The target is an OsmC family peroxiredoxin from Planococcaceae: MKFTMKEEGYDVTTAFGTIPVNGNEETGFKPGELLVASIVVCSASVLRKVLEKMRMPADEVLVDVRSVERDEENGNRFSSIHFHLTIIGDAVKEERLEKAVEVATKNCAMIQTVKDVIDIQKTYEWQPSKKD

The starting binder is an antibody Fv: VH: EVQLQQSGPELVQPGASVKISCKTSGYSLTYEIIHWVKQSHGKSLEWIGGIETDTGKTSYKQSFKDKATLTVDKSSSTAYMELNSLTSEDSAVYYCATDQFGYWGQGTLVTVSA VL: DILLTQSPAILSVSPGERVSFSCRASQSVRKQFHWFQQRINGSPRLLIEYANRLVSGIPSRFSGSGSGTDFTLTINSVESEDIADYYCQQLYSSSPTFGSGTKLEIK

Numbering is sequential along each chain. Binder residues are labelled VH or VL, and unlabelled residues belong to the target. All structures and binding effects described here are computed, not measured.

The site combines helices and loops. VH covers the helical residues Met54, Arg96, Lys99 and Val103, with salt bridges from VH Asp99 to Arg96 and from VH Asp54 to Lys99. VL meets the loops around Arg55 and from Asp90 to Lys93. Each mutant is built from and compared with the best design so far, called the incumbent.

## VL Leu91Ile

VL Leu91, in CDR-L3, hydrogen-bonds to Lys93 through its own backbone. Carrying VL Leu91Ile, the binder is predicted to interact more strongly with the target than the starting design does, and it becomes the incumbent.

The backbone bond persists, and VL Gln32 gains a hydrogen bond to the Val92 backbone. The β-branched isoleucine may help indirectly, by settling neighbouring residues against the target loop.

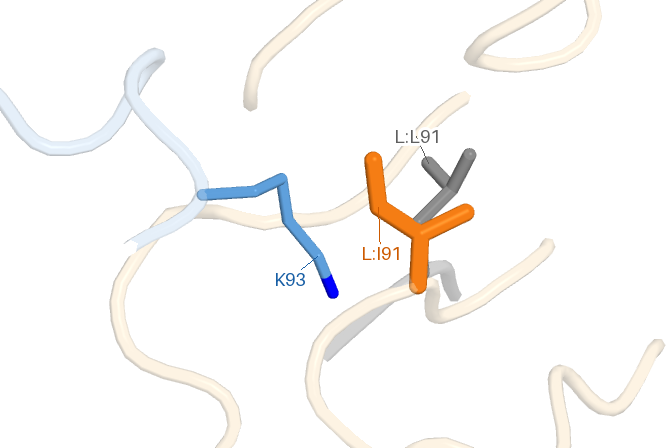
VL Leu91Ile beside Lys93, with the old side chain gray, the new one orange and the target blue. Only one of the repeated predictions is pictured each time, with dashes for its possible hydrogen bonds; only those that persist from model to model count as bonds in the text.

## VH Tyr27Phe and VL Tyr50Ile

VH Tyr27, in CDR-H1, hydrogen-bonds to the Lys53 backbone. VL Tyr50, in CDR-L2, bonds to the backbones of Arg55 and Ala91 and rests against Ala91. The double mutant is predicted to bind far worse and is discarded.

No reliable bound structure emerges. Both mutations remove a hydroxyl, and isoleucine also gives up the ring, but their effects cannot be separated.

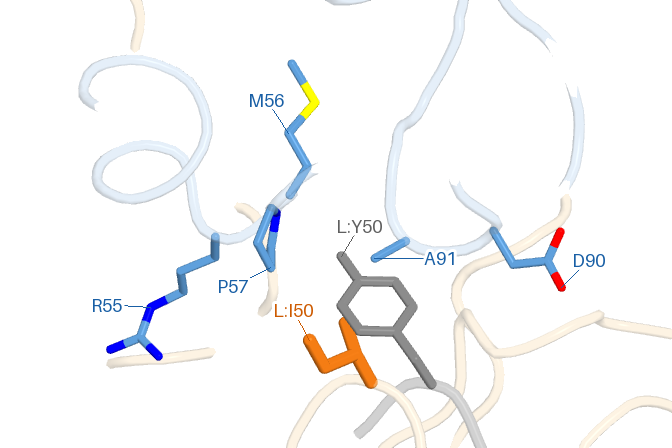
VL Tyr50Ile near Arg55, Met56, Pro57, Asp90 and Ala91.

## VL Gln32Arg

VL Gln32, in CDR-L1, hydrogen-bonds to the backbones of Asp90 and Val92. In the model, VL Gln32Arg seems not to matter for binding, so the incumbent stays.

Arginine bonds to the Asp90 and Ala91 backbones and packs against Asp90, but brings positive charge close to Lys93. That lysine gains a salt bridge with VH Asp99 while losing its bond to VL Ile91. Gains and losses plausibly cancel.

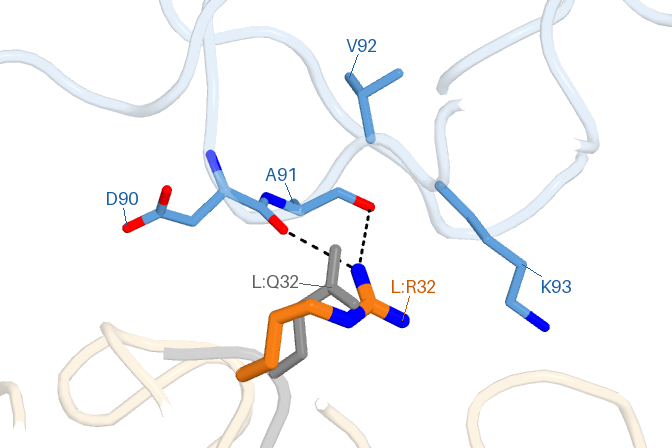
VL Gln32Arg beside Asp90, Ala91, Val92 and Lys93.

## VH Tyr27His and VL Tyr50Asn

The tyrosines that bond to the backbones of Lys53, Arg55 and Ala91 now give way to smaller polar residues. With both mutations, the computed interaction is far weaker than the incumbent's, and neither is kept.

Again the binder cannot be placed with confidence. Histidine and asparagine can form hydrogen bonds, but may lack the necessary reach or packing surface. Either mutation could be responsible.

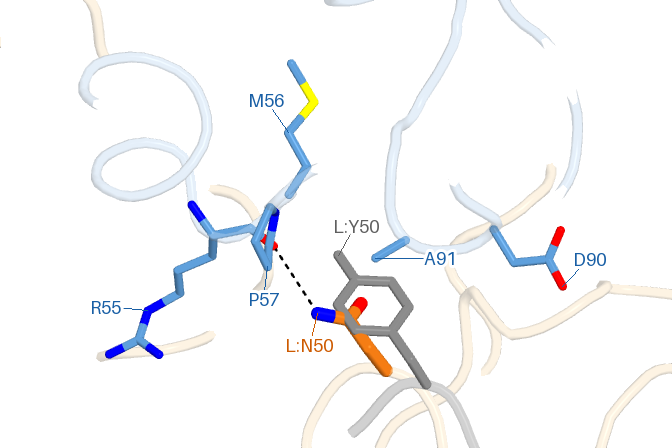
VL Tyr50Asn near Arg55, Met56, Pro57, Asp90 and Ala91.

## VH Ile33Leu

VH Ile33, in CDR-H1, packs against Arg96. The VH Ile33Leu variant is predicted to bind better and becomes the incumbent.

Leucine keeps that contact, and VH Glu52 gains a salt bridge with Arg96. Moving the side-chain branch outward may let the arginine lie against the binder while reaching another carboxylate.

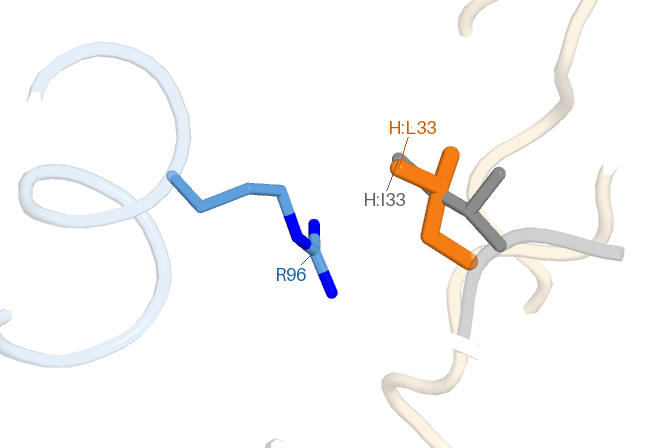
VH Ile33Leu beside Arg96.

## VH Glu32Asp and VH Asp54Val

VH Glu32 only grazes Arg96, while VH Asp54, in CDR-H2, forms a salt bridge with Lys99. By computation, the pair seems to hurt binding severely, and it is dropped.

The mutant yields no trustworthy complex. Valine cannot pair with the lysine's charge, which makes it the likelier cause, although shortening VH Glu32 may also contribute.

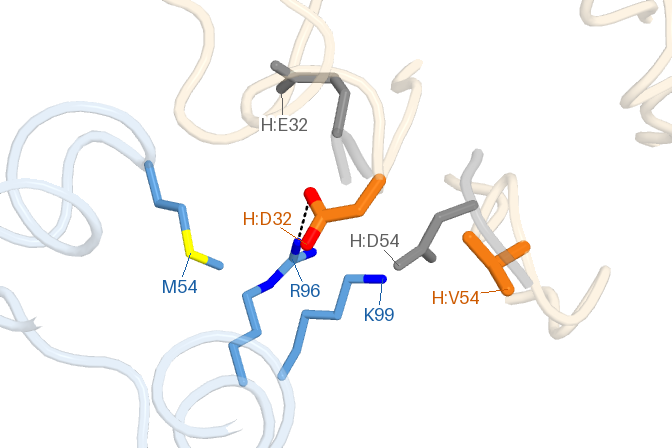
VH Glu32Asp and VH Asp54Val near Met54, Arg96 and Lys99.

## VL Gln32Arg with VH Leu33 in place

VL Gln32 still bonds to the Asp90 and Val92 backbones. Carrying VL Gln32Arg in this background, the binder forms a far weaker predicted interaction, and glutamine stays.

Arginine retains only the Asp90 bond. VH Tyr31 gains packing against Lys99 and VL Arg53 against Pro57, but VH Tyr31 loses its backbone bond to Arg96, VH Glu52 its bridge to Lys99, and VL Lys31 its contact with Asp90. The longer side chain may shift the whole Fv. The contacts do not fully explain the contrast with its earlier neutral result.

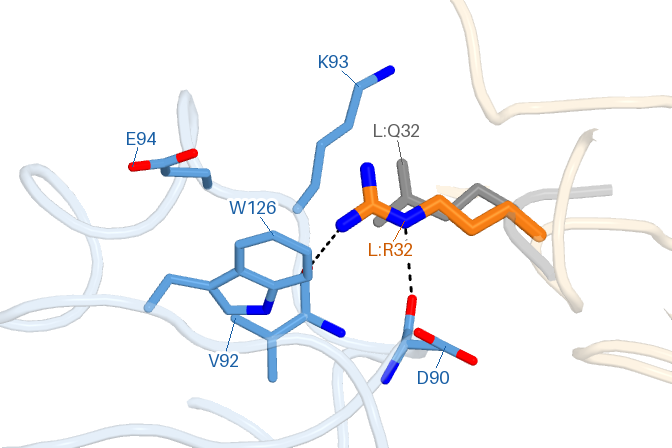
VL Gln32Arg among Asp90, Val92, Lys93, Glu94 and Trp126.

## VH Tyr27Met and VH Tyr31Leu

VH Tyr27 now just brushes Lys53. VH Tyr31 packs against Met54 and Val103, and its backbone bonds to Arg96. The variant is expected to bind about equally well, leaving the incumbent unchanged.

Methionine makes no lasting target contact. Leucine preserves the contacts of VH Tyr31 and adds Val50 and Lys53, suggesting that this largely nonpolar patch accepts an aliphatic side chain. Elsewhere, VL Arg30 gains packing against Asp90, and VH Glu52 loses its bridge to Lys99.

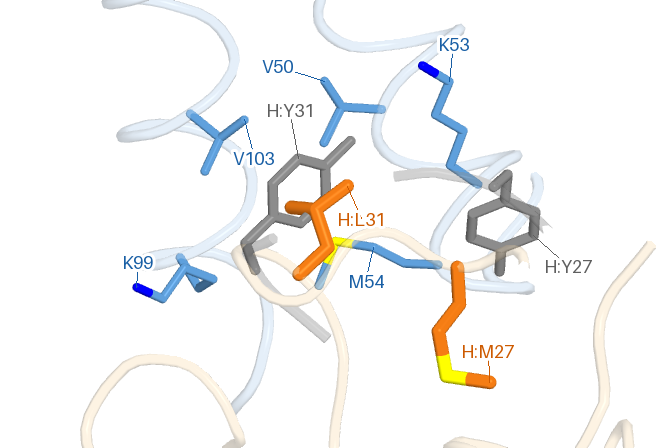
VH Tyr31Leu and VH Tyr27Met near Val50, Lys53, Met54, Lys99 and Val103.

## VH Asp54Tyr and VL Ile91Ser

VH Asp54 pairs with Lys99, and VL Ile91 both packs against Lys93 and bonds to it through the backbone. Together these mutations appear to do great harm to modelled binding, and both are rejected.

No dependable binding geometry is found. Tyrosine removes a negative charge and serine removes nonpolar bulk, so the hold on either lysine, or both, may suffer.

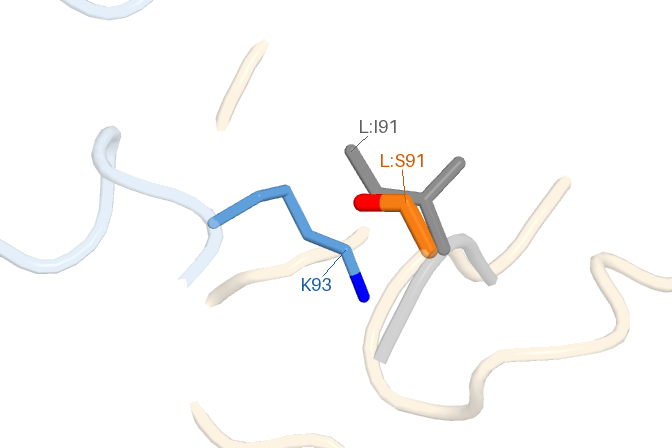
VL Ile91Ser beside Lys93, with the mutant laid onto the earlier design's pose.

## VH Tyr27Met and VH Thr30Asp

VH Tyr27 lies lightly against Lys53, and VH Thr30 has no consistent target contact. With both replaced, the predicted interaction is stronger, and this mutant becomes the incumbent.

Methionine again stays off the target, while aspartate skims Lys99 and Val103. VH Tyr31 gains packing against Lys99, but VH Glu52 loses its bridges to Arg96 and Lys99, and VH Asp54 nears the like-charged Glu102. Extra negative charge near Lys99 might help, though the contacts do not clearly explain the gain and neither mutation is tested alone.

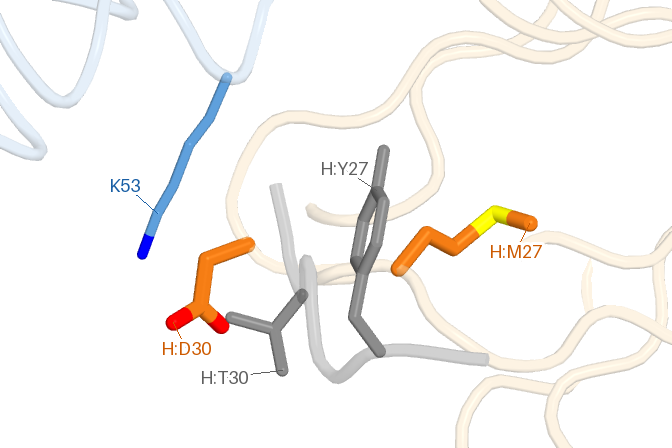
VH Tyr27Met and VH Thr30Asp, shown with Lys53.

## VH Leu33Phe and VL Tyr50Trp

VH Leu33 packs against Arg96. VL Tyr50 bonds to the Arg55 and Ala91 backbones and lies against Ala91. The double mutant is predicted to bind better and takes over as incumbent.

Phenylalanine stays on Arg96, where an aromatic face could favor a cation–π interaction. Tryptophan gives up the Ala91 bond but keeps the one to Arg55, and spreads across Asp90, Ala91 and Lys93. VH Glu52 regains its bridge to Arg96, and both it and VH Asp54 pack against Lys99. Broader packing is a plausible explanation, but the credit cannot be divided between the rings.

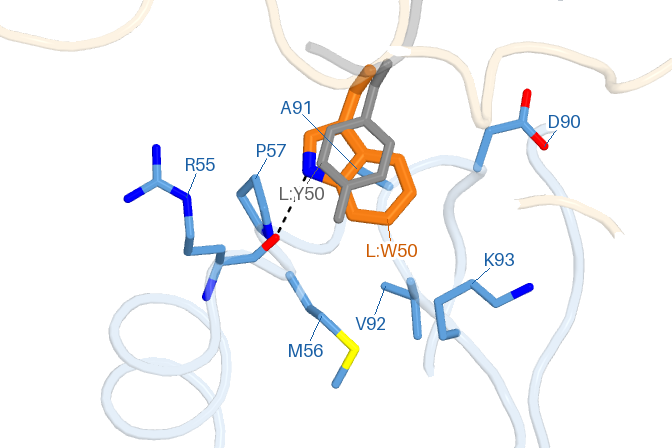
VL Tyr50Trp between the Arg55–Pro57 and Asp90–Lys93 segments.

## VH Asp54Gln and VL Ile91Gln

VH Asp54 packs against and pairs with Lys99, close to Glu102. VL Ile91 contacts Lys93 through side chain and backbone. These mutations seem to hurt computed binding and are not retained.

VH Gln54 avoids the like charge but offers Lys99 only a hydrogen bond. VL Gln91 keeps the backbone bond without the packing. Lys93 also loses its bonds to VL Gln32 and VL Tyr92, and Met56 its contact with VH Gln100. Neutral amides probably replace both the charge and the nonpolar surface imperfectly.

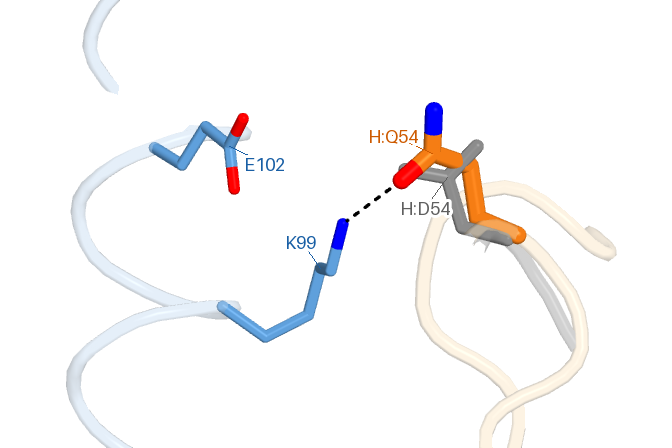
VH Asp54Gln beside Lys99 and Glu102.

## VL Trp50Ala

VL Trp50 links the Arg55 backbone to Asp90, Ala91 and Lys93. Carrying VL Trp50Ala, the binder has a far weaker predicted interaction, so tryptophan remains.

Alanine reaches only Ala91. Packing also disappears between VH Gln100 and Met56, and between VH Glu52 and Lys99. This single mutation suggests that a large ring here supports the wider interface, consistent with the earlier mutants containing isoleucine or asparagine at this position.

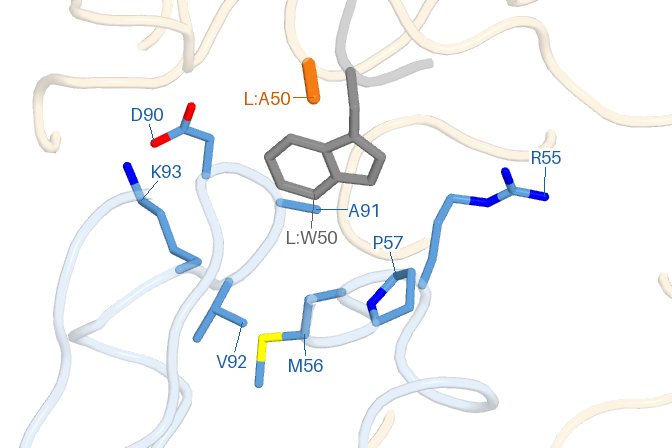
VL Trp50Ala between the Arg55–Pro57 and Asp90–Lys93 segments.

## VL Ser93Gln

VL Ser93, in CDR-L3, makes only glancing contact with Lys93. The VL Ser93Gln variant is expected to bind about equally well, and the incumbent stands.

Glutamine is similarly peripheral, which probably explains the tolerance, although VL Gln32 loses its bond to Lys93.

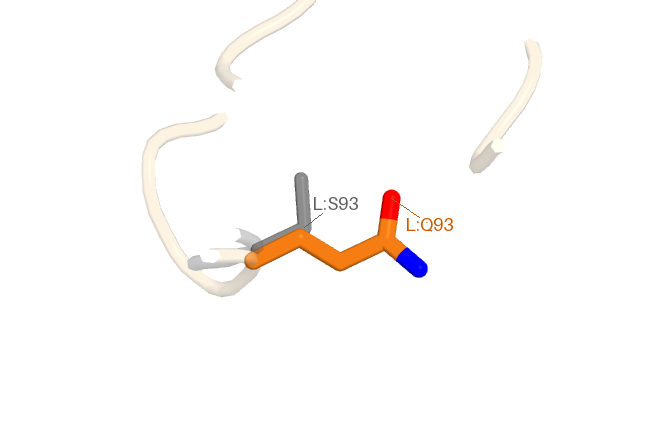
VL Ser93Gln, with no target residue close enough to be drawn.

## What the predictions favor

The best design carries VH Tyr27Met, VH Thr30Asp, VH Ile33Phe, VL Tyr50Trp and VL Leu91Ile: VH: EVQLQQSGPELVQPGASVKISCKTSGMSLDYEFIHWVKQSHGKSLEWIGGIETDTGKTSYKQSFKDKATLTVDKSSSTAYMELNSLTSEDSAVYYCATDQFGYWGQGTLVTVSA VL: DILLTQSPAILSVSPGERVSFSCRASQSVRKQFHWFQQRINGSPRLLIEWANRLVSGIPSRFSGSGSGTDFTLTINSVESEDIADYYCQQIYSSSPTFGSGTKLEIK

Its interface is modelled with confidence, and it is predicted to bind far better than the starting design.

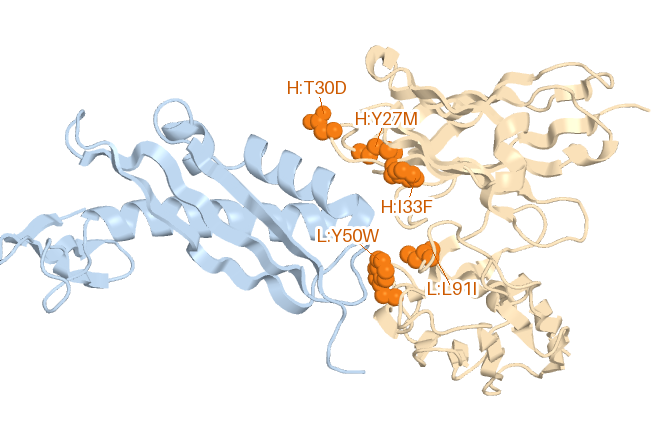
The final complex, with the target pale blue, the binder pale orange and side chains that differ from the start shown as orange spheres.

On the helical side, the predictions favor nonpolar packing surrounded by acidic partners. VH Phe33 covers Arg96, VH Glu52 and VH Asp99 pair with that arginine, and VH Asp54 pairs with Lys99. The patch around Met54 and Val103 appears to accept tyrosine or leucine at VH 31.

On the loop side, they favor a large aromatic hydrogen-bond donor at VL 50, isoleucine at VL 91 against Lys93, and glutamine at VL 32 to engage the exposed backbone. Salt bridges from VL Arg30 to Asp90, VL Glu49 to Arg55 and VL Arg53 to Asp59 complete the modelled interface, though no mutant tests them.

VH 27 tolerates methionine and VL 93 tolerates glutamine. The changes to avoid are shrinking VL 50, placing arginine at VL 32 and, on the evidence of double mutants alone, removing the charge at VH 54 or making VL 91 polar.